Engineer: The target is gamma-glutamylcyclotransferase from Bacteroidota.

Target sequence: MTEEEKELLQTYKPEKSLIIYGSLAPNKPNHAVVEHIKGEWKKGIVRGKLENVGWGAALGYLGFKHCRKKDQQKISMFALISDELVSNWQMLDEFEGDEYRRILAKYELDTGEIGVGYIYAINEEKA

Starting binder, the first reference: VVLSKEAKAKLEELMKIAEEAVEKYDSQEDLRNAHESLRRQIFEFFKNKGPEAREERKAFRKELLDEFIDLVIEKQRRLKEEQQ

The structures and every change in binding described here are computed predictions, not measurements.

The first step pairs two substitutions in the binder, Arg40→Trp + Gln76→Glu. What do the old residues touch, and what happens?

Analyst: Arg40, on the binder's second helix, hydrogen-bonds to the target's Asn30 and to the backbone of its Pro29. Gln76, on the third helix, hydrogen-bonds to the backbone of the target's Ala58. With both replaced, the predicted ranking hardly moves, so the reference stays as it is. Trp40 now lies against Ala32 and Val33 of the target, while Glu76 only grazes Ala58. Perhaps the new nonpolar contact makes up for the lost hydrogen bonds, but the pair can't show that by itself.

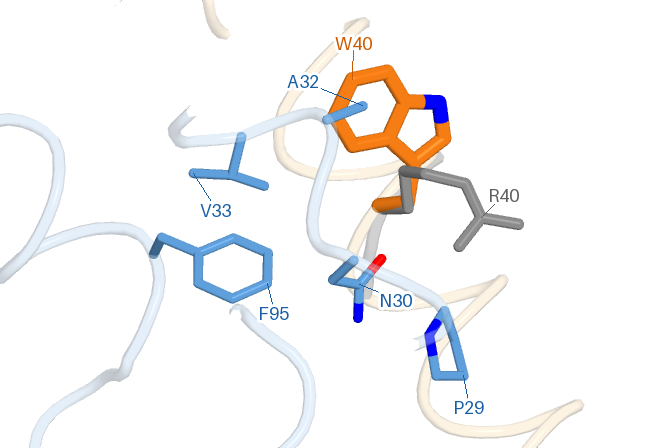
Close-up of Arg40→Trp, with the old side chain in gray, the new one in orange and the target's Pro29, Asn30, Ala32, Val33 and Phe95 in blue. In every panel, a dashed line is a polar contact in that particular model; the description keeps to bonds found in a majority of the models.

Engineer: Next is Arg54→Glu, on the third helix. Arg54 forms a salt bridge with the target's Glu94. What does reversing its charge do?

Analyst: It makes no clear difference to predicted binding, and the reference is kept. Glu54 has no lasting contact with the target, and the nearby salt bridge from the binder's Lys58 to the target's Asp98 disappears too. Putting a negative charge near Glu94 would normally look unfavorable, so the contacts don't explain why the ranking holds.

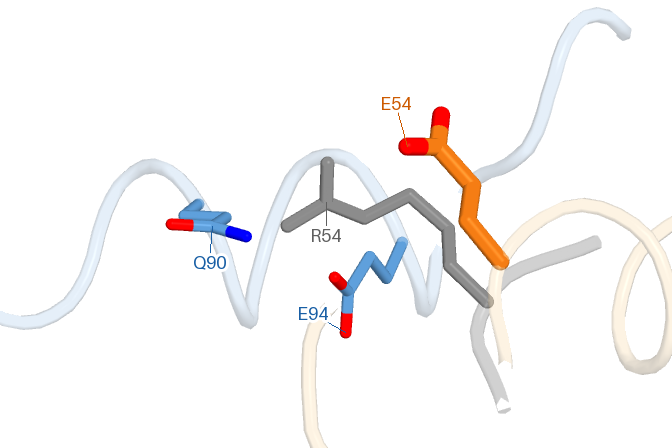
Close-up of Arg54→Glu, with the target's Gln90 and Glu94.

Engineer: The following step takes Gln76→Glu alone. In the reference, Gln76 still has its hydrogen bond to the backbone of the target's Ala58. Does the single substitution matter?

Analyst: Not visibly: it ranks level with the reference, which is retained. Glu76 makes only marginal contact with Ala58, and the hydrogen bond is gone. That bond therefore seems to add little to the predicted affinity. Since the Arg40→Trp pair also came out level, Trp40 shows no clear benefit or cost either.

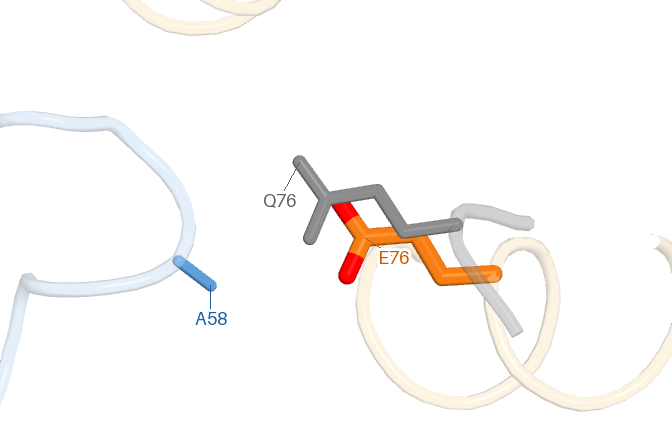
Close-up of Gln76→Glu, with the target's Ala58.

Engineer: Now Gln28→Arg + Gln76→Ile. How do these two positions work in the reference?

Analyst: They reach the same residue from different helices. Gln28, on helix two, hydrogen-bonds to the backbone of the target's Ala58 and rests against Leu59 and Gly60. Gln76 hydrogen-bonds to the backbone of Ala58 from helix three. The double variant is predicted to bind far more weakly, and neither substitution is kept. The model doesn't settle on a dependable position for either new side chain, so there are no new contacts to read. One plausible factor is that arginine brings bulk and charge to a spot where a neutral side chain fits, but the pair leaves the blame unassigned.

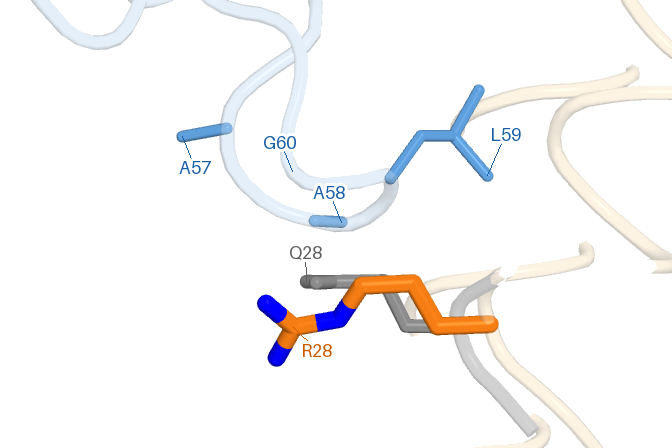
Close-up of Gln28→Arg, with the target's Ala57, Ala58, Leu59 and Gly60.

Engineer: The next pair is Arg32→His + Phe43→Met, both on helix two. Arg32 hydrogen-bonds to the backbone of the target's Leu59 and packs against Leu59 and Tyr61. Phe43 sits among Val33, Met91 and Phe95. What follows?

Analyst: The variant is inferior by the score, and the reference stands. The placement of both new residues is uncertain. Methionine is nonpolar like phenylalanine but lacks the aromatic ring, which may weaken packing against this greasy patch. Histidine is also shorter than arginine, so either change could contribute.

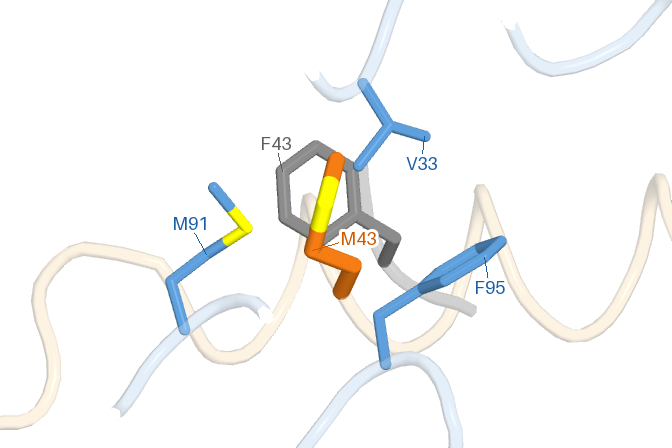
Close-up of Phe43→Met, with the target's Val33, Met91 and Phe95.

Engineer: Then a single substitution, Glu36→Ala. What is lost with the glutamate?

Analyst: Glu36, on helix two, hydrogen-bonds to three target residues, Ser23, Asn30 and Tyr61, and also packs on Tyr61. Removing it is expected to reduce affinity, so Glu36 stays in the reference. The position of Ala36 isn't predicted reliably, but its side chain is a small methyl group that cannot hydrogen-bond at all. Losing that polar network is the likely reason, and here no second substitution clouds the reading.

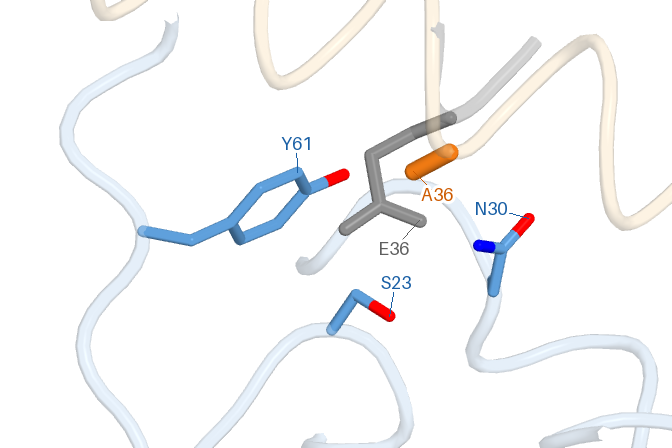
Close-up of Glu36→Ala, with the target's Ser23, Asn30 and Tyr61.

Engineer: What about Gln28→Leu + Arg32→Val? Both old side chains hydrogen-bond to the target's backbone, Gln28 at Ala58 and Arg32 at Leu59, and both pack on Leu59.

Analyst: This variant ranks lower, and both original residues remain. No trustworthy arrangement emerges for Leu28 or Val32. Their side chains are nonpolar and cannot replace the hydrogen bonds, which probably costs more than any added greasiness returns. How the loss divides between the two positions is unknown.

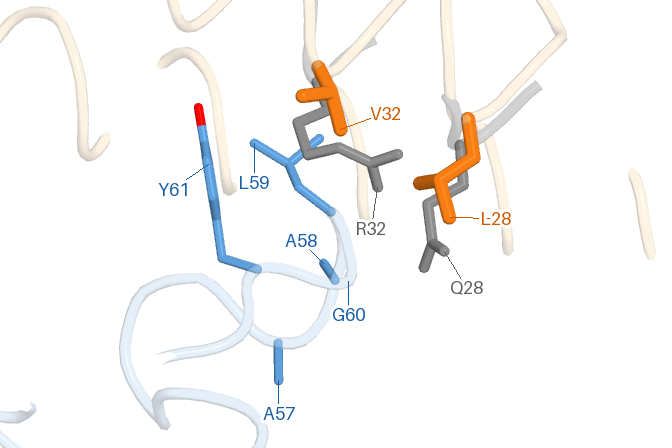
Close-up of Gln28→Leu and Arg32→Val, with the target's Ala57, Ala58, Leu59, Gly60 and Tyr61.

Engineer: The next step is Met15→Lys + Arg57→His. Met15 is on helix one and has no steady contact with the target. Arg57, on helix three, packs on the target's Glu94 and forms a salt bridge with it. Does the pair help or hurt?

Analyst: It is predicted to bind more tightly, so Lys15 and His57 both enter the reference. Lys15 still touches nothing on the target, and His57 keeps its packing on Glu94 but not the salt bridge. The contacts therefore don't account for the gain, and the two substitutions can't be credited separately.

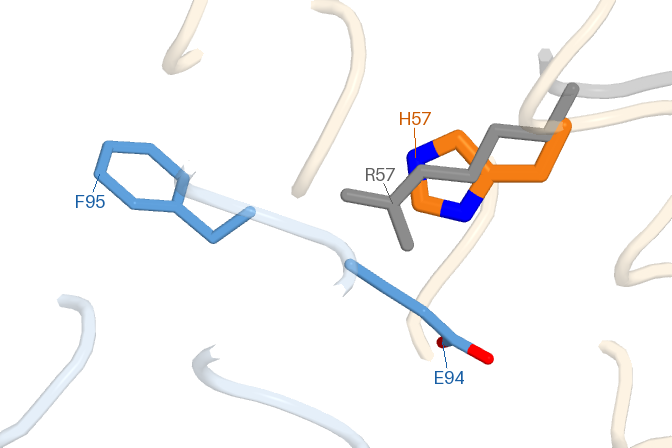
Close-up of Arg57→His, with the target's Glu94 and Phe95.

Engineer: From that new reference, consider Arg40→Met + Phe43→Lys. What are the old residues doing now?

Analyst: Arg40 now has only light contact with the target's Pro29, Asn30 and Phe95. Phe43 still packs on Val33, Met91 and Phe95. The double substitution ranks far lower, and the reference is unchanged. Neither new side chain has a reliable predicted position. A likely contributor is Lys43, which would bring a positive charge into a largely nonpolar patch, although Met40 may share the blame.

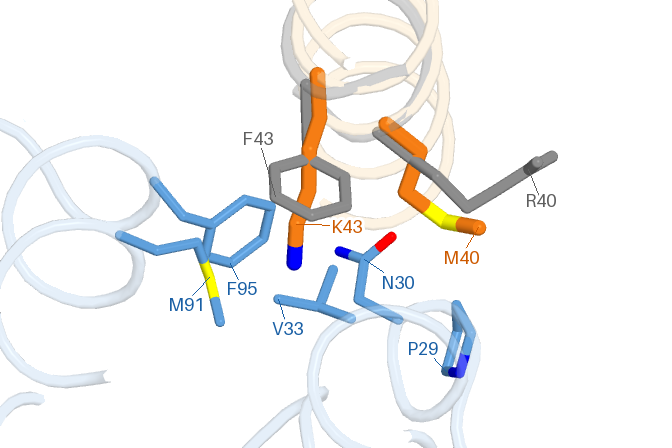
Close-up of Arg40→Met and Phe43→Lys, laid onto the earlier design's pose, with the target's Pro29, Asn30, Val33, Met91 and Phe95.

Engineer: On helix three, Phe68 packs on the target's Leu59. If it becomes leucine, Phe68→Leu, the side chain is still nonpolar. Is that enough?

Analyst: No, the variant is predicted to bind more weakly, and Phe68 is kept. Leu68 has no steady contact with the target. Other contacts fade as well: Gln28 with Gly60, Glu36 packing on Tyr61, and the hydrogen bond from Gln76 to the backbone of Ala58. Leucine is smaller than phenylalanine and has no ring, so it probably fills the space beside Leu59 less well.

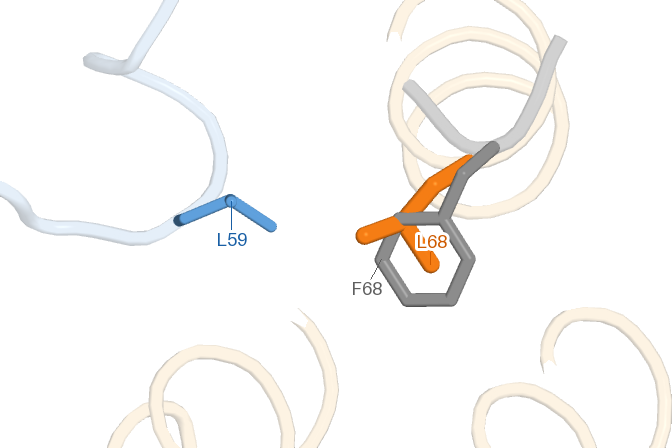
Close-up of Phe68→Leu, with the target's Leu59.

Engineer: Back to position 43, this time alone: Phe43→Trp. The phenylalanine touches the target's Val33, Met91 and Phe95. What does a larger aromatic side chain do?

Analyst: It is superior by the score, and by a wide margin, so Trp43 joins the reference. It packs on the same three residues as before. The list of neighbors doesn't change, but tryptophan has a larger aromatic surface, which may cover the patch more fully. As a lone substitution, it can take the credit for this predicted gain.

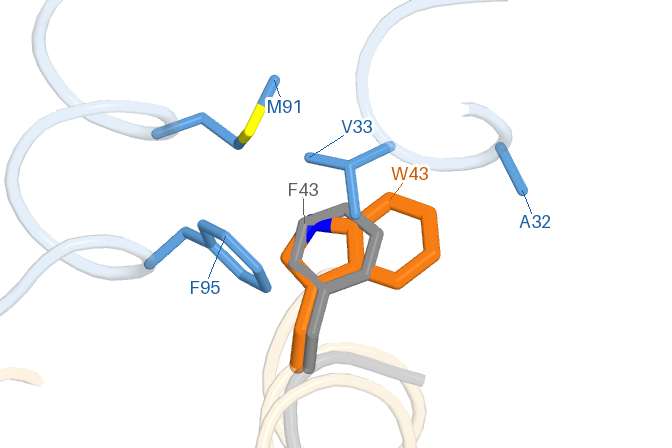
Close-up of Phe43→Trp, with the target's Ala32, Val33, Met91 and Phe95.

Engineer: Now a triple: Phe46→Tyr + Ile69→Leu + Ile73→Lys. Where do the old residues stand?

Analyst: Phe46, on helix two, has no steady contact with the target. On helix three, Ile69 packs on Leu59, and Ile73 just reaches Ala58. Together the three substitutions are expected to enhance affinity, and all are carried forward. Leu69 packs on Trp55 as well as Leu59, and Lys73 now packs on Ala58, while Tyr46 remains without contact. The broader packing on helix three may explain the gain, but no single substitution has been isolated.

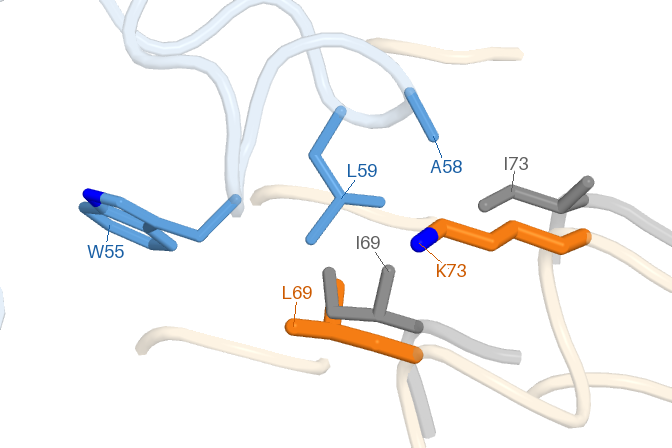
Close-up of Ile69→Leu and Ile73→Lys, with the target's Trp55, Ala58 and Leu59.

Engineer: Glu19→Arg comes next, on helix one. Glu19 has no steady target contact. Does the charge reversal register?

Analyst: The ranking is essentially flat, and Glu19 stays. Arg19 doesn't make lasting contact either, which fits a position away from the interface.

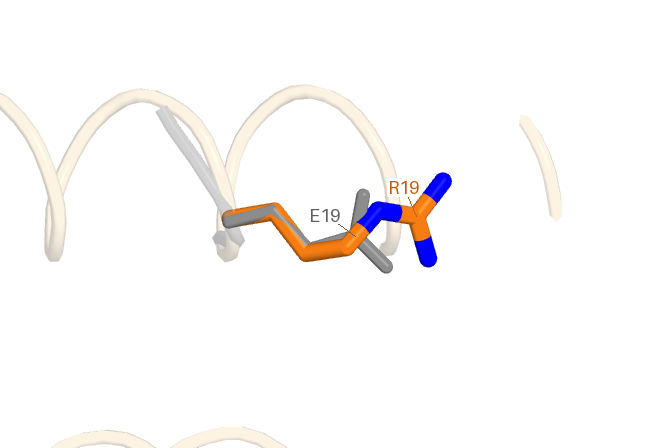
Close-up of Glu19→Arg, with no target residue close enough to be drawn.

Engineer: And Glu55→Ala, on helix three? Glu55 also lacks a steady contact.

Analyst: Predicted binding is again about equal, and the reference is not updated. Ala55 touches nothing on the target, so removing this charge has no visible consequence at the interface.

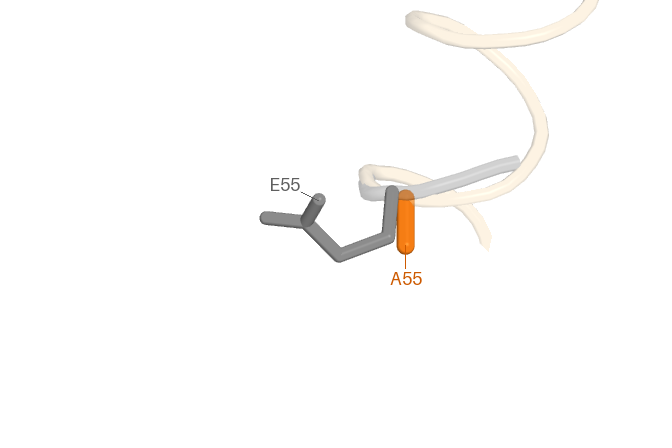
Close-up of Glu55→Ala, with no target residue close enough to be drawn.

Engineer: Then three mild substitutions together: Ile17→Val + Glu29→Asp + Ser37→Asn. The first is on helix one, the others on helix two, and none of the old residues holds a target contact.

Analyst: The triple matches the reference without improving on it, so none is adopted. The new residues are equally without contact. Each is chemically close to the one it replaces, which is consistent with the small effect.

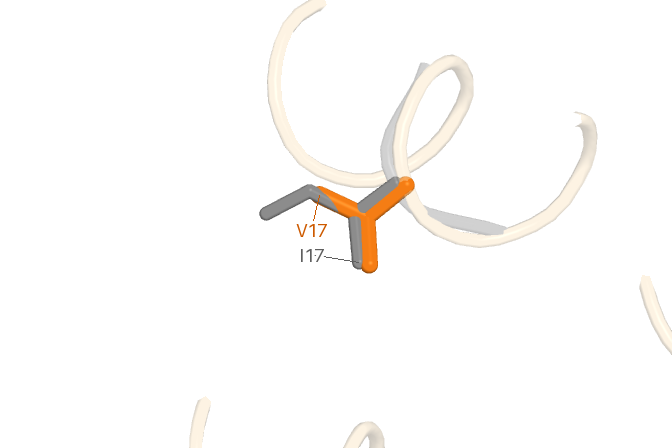
Close-up of Ile17→Val, with no target residue close enough to be drawn.

Engineer: The next pair is Glu36→Ala + Arg61→His. What does each old residue hold in the current reference?

Analyst: Glu36 hydrogen-bonds to the target's Ser23, Asn30 and Tyr61, packs on Ser23 and Tyr61, and has a backbone hydrogen bond to Asn30. Arg61, on helix three, hydrogen-bonds to the backbone of Phe95 and Glu96 and forms a salt bridge with Glu99. The pair ranks lower, and both residues are retained. Ala36 keeps only the backbone hydrogen bond. His61 packs on Gly97 and Glu99 and hydrogen-bonds to Glu99. A few contacts appear elsewhere, but the salt bridge from Lys58 to Asp98 is lost. The missing Glu36 side chain is a likely cause, since its removal alone also lowers the ranking; the share due to His61 is unclear.

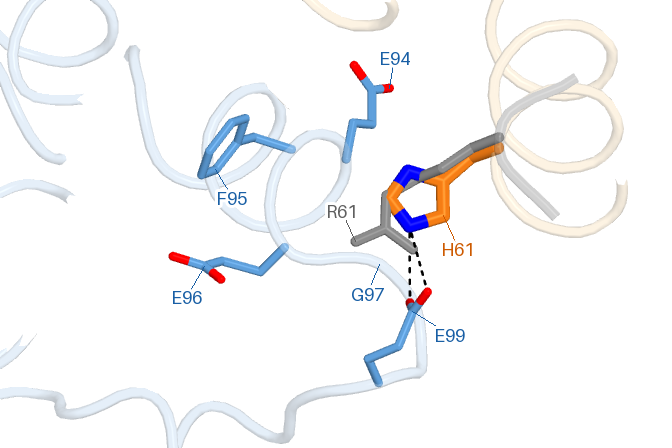
Close-up of Arg61→His, with the target's Glu94, Phe95, Glu96, Gly97 and Glu99.

Engineer: Which design is the overall best, then?

Analyst: The reference that includes the Tyr46, Leu69 and Lys73 triple. It also carries Lys15, His57 and Trp43, and it ranks far higher than the starting design.

Best design: VVLSKEAKAKLEELKKIAEEAVEKYDSQEDLRNAHESLRRQIWEFYKNKGPEAREEHKAFRKELLDEFLDLVKEKQRRLKEEQQ

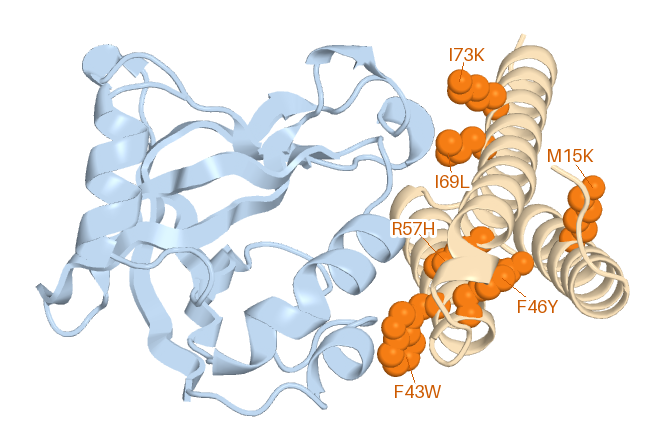
The whole final complex, with the target in pale blue, the binder in pale orange, and the side chains that differ from the start as orange spheres.

Engineer: What does this target want from a binder?

Analyst: The predictions favor a large aromatic side chain at position 43, against Val33, Met91 and Phe95. Tryptophan is the clearest gain; methionine and lysine there appear only in pairs that rank lower. Position 68 favors phenylalanine over leucine beside Leu59. Position 36 favors glutamate, whose side chain can hydrogen-bond to Ser23, Asn30 and Tyr61.

At positions 28 and 32, the safer choice is to keep glutamine and arginine, which combine packing with hydrogen bonds to the target's backbone. The evidence comes from paired substitutions, so their separate weights remain open. Position 76 tolerates glutamate, but isoleucine appears only in a pair that ranks far lower.

The target's acidic stretch, with Glu94, Glu96, Asp98 and Glu99, gives positive side chains natural partners, such as Arg39, Lys58 and Arg61. Still, not every salt bridge proves important: Arg54→Glu changes little, and His57 arrives in a pair that ranks higher. Leucine at 69 and lysine at 73 are worth keeping as a set with Tyr46, without crediting any one of them. Positions 19 and 55 look tolerant of change. Above all, the predictions advise against giving up the side chain of Glu36 or shrinking Phe68. Whether any of these designs truly binds remains unknown.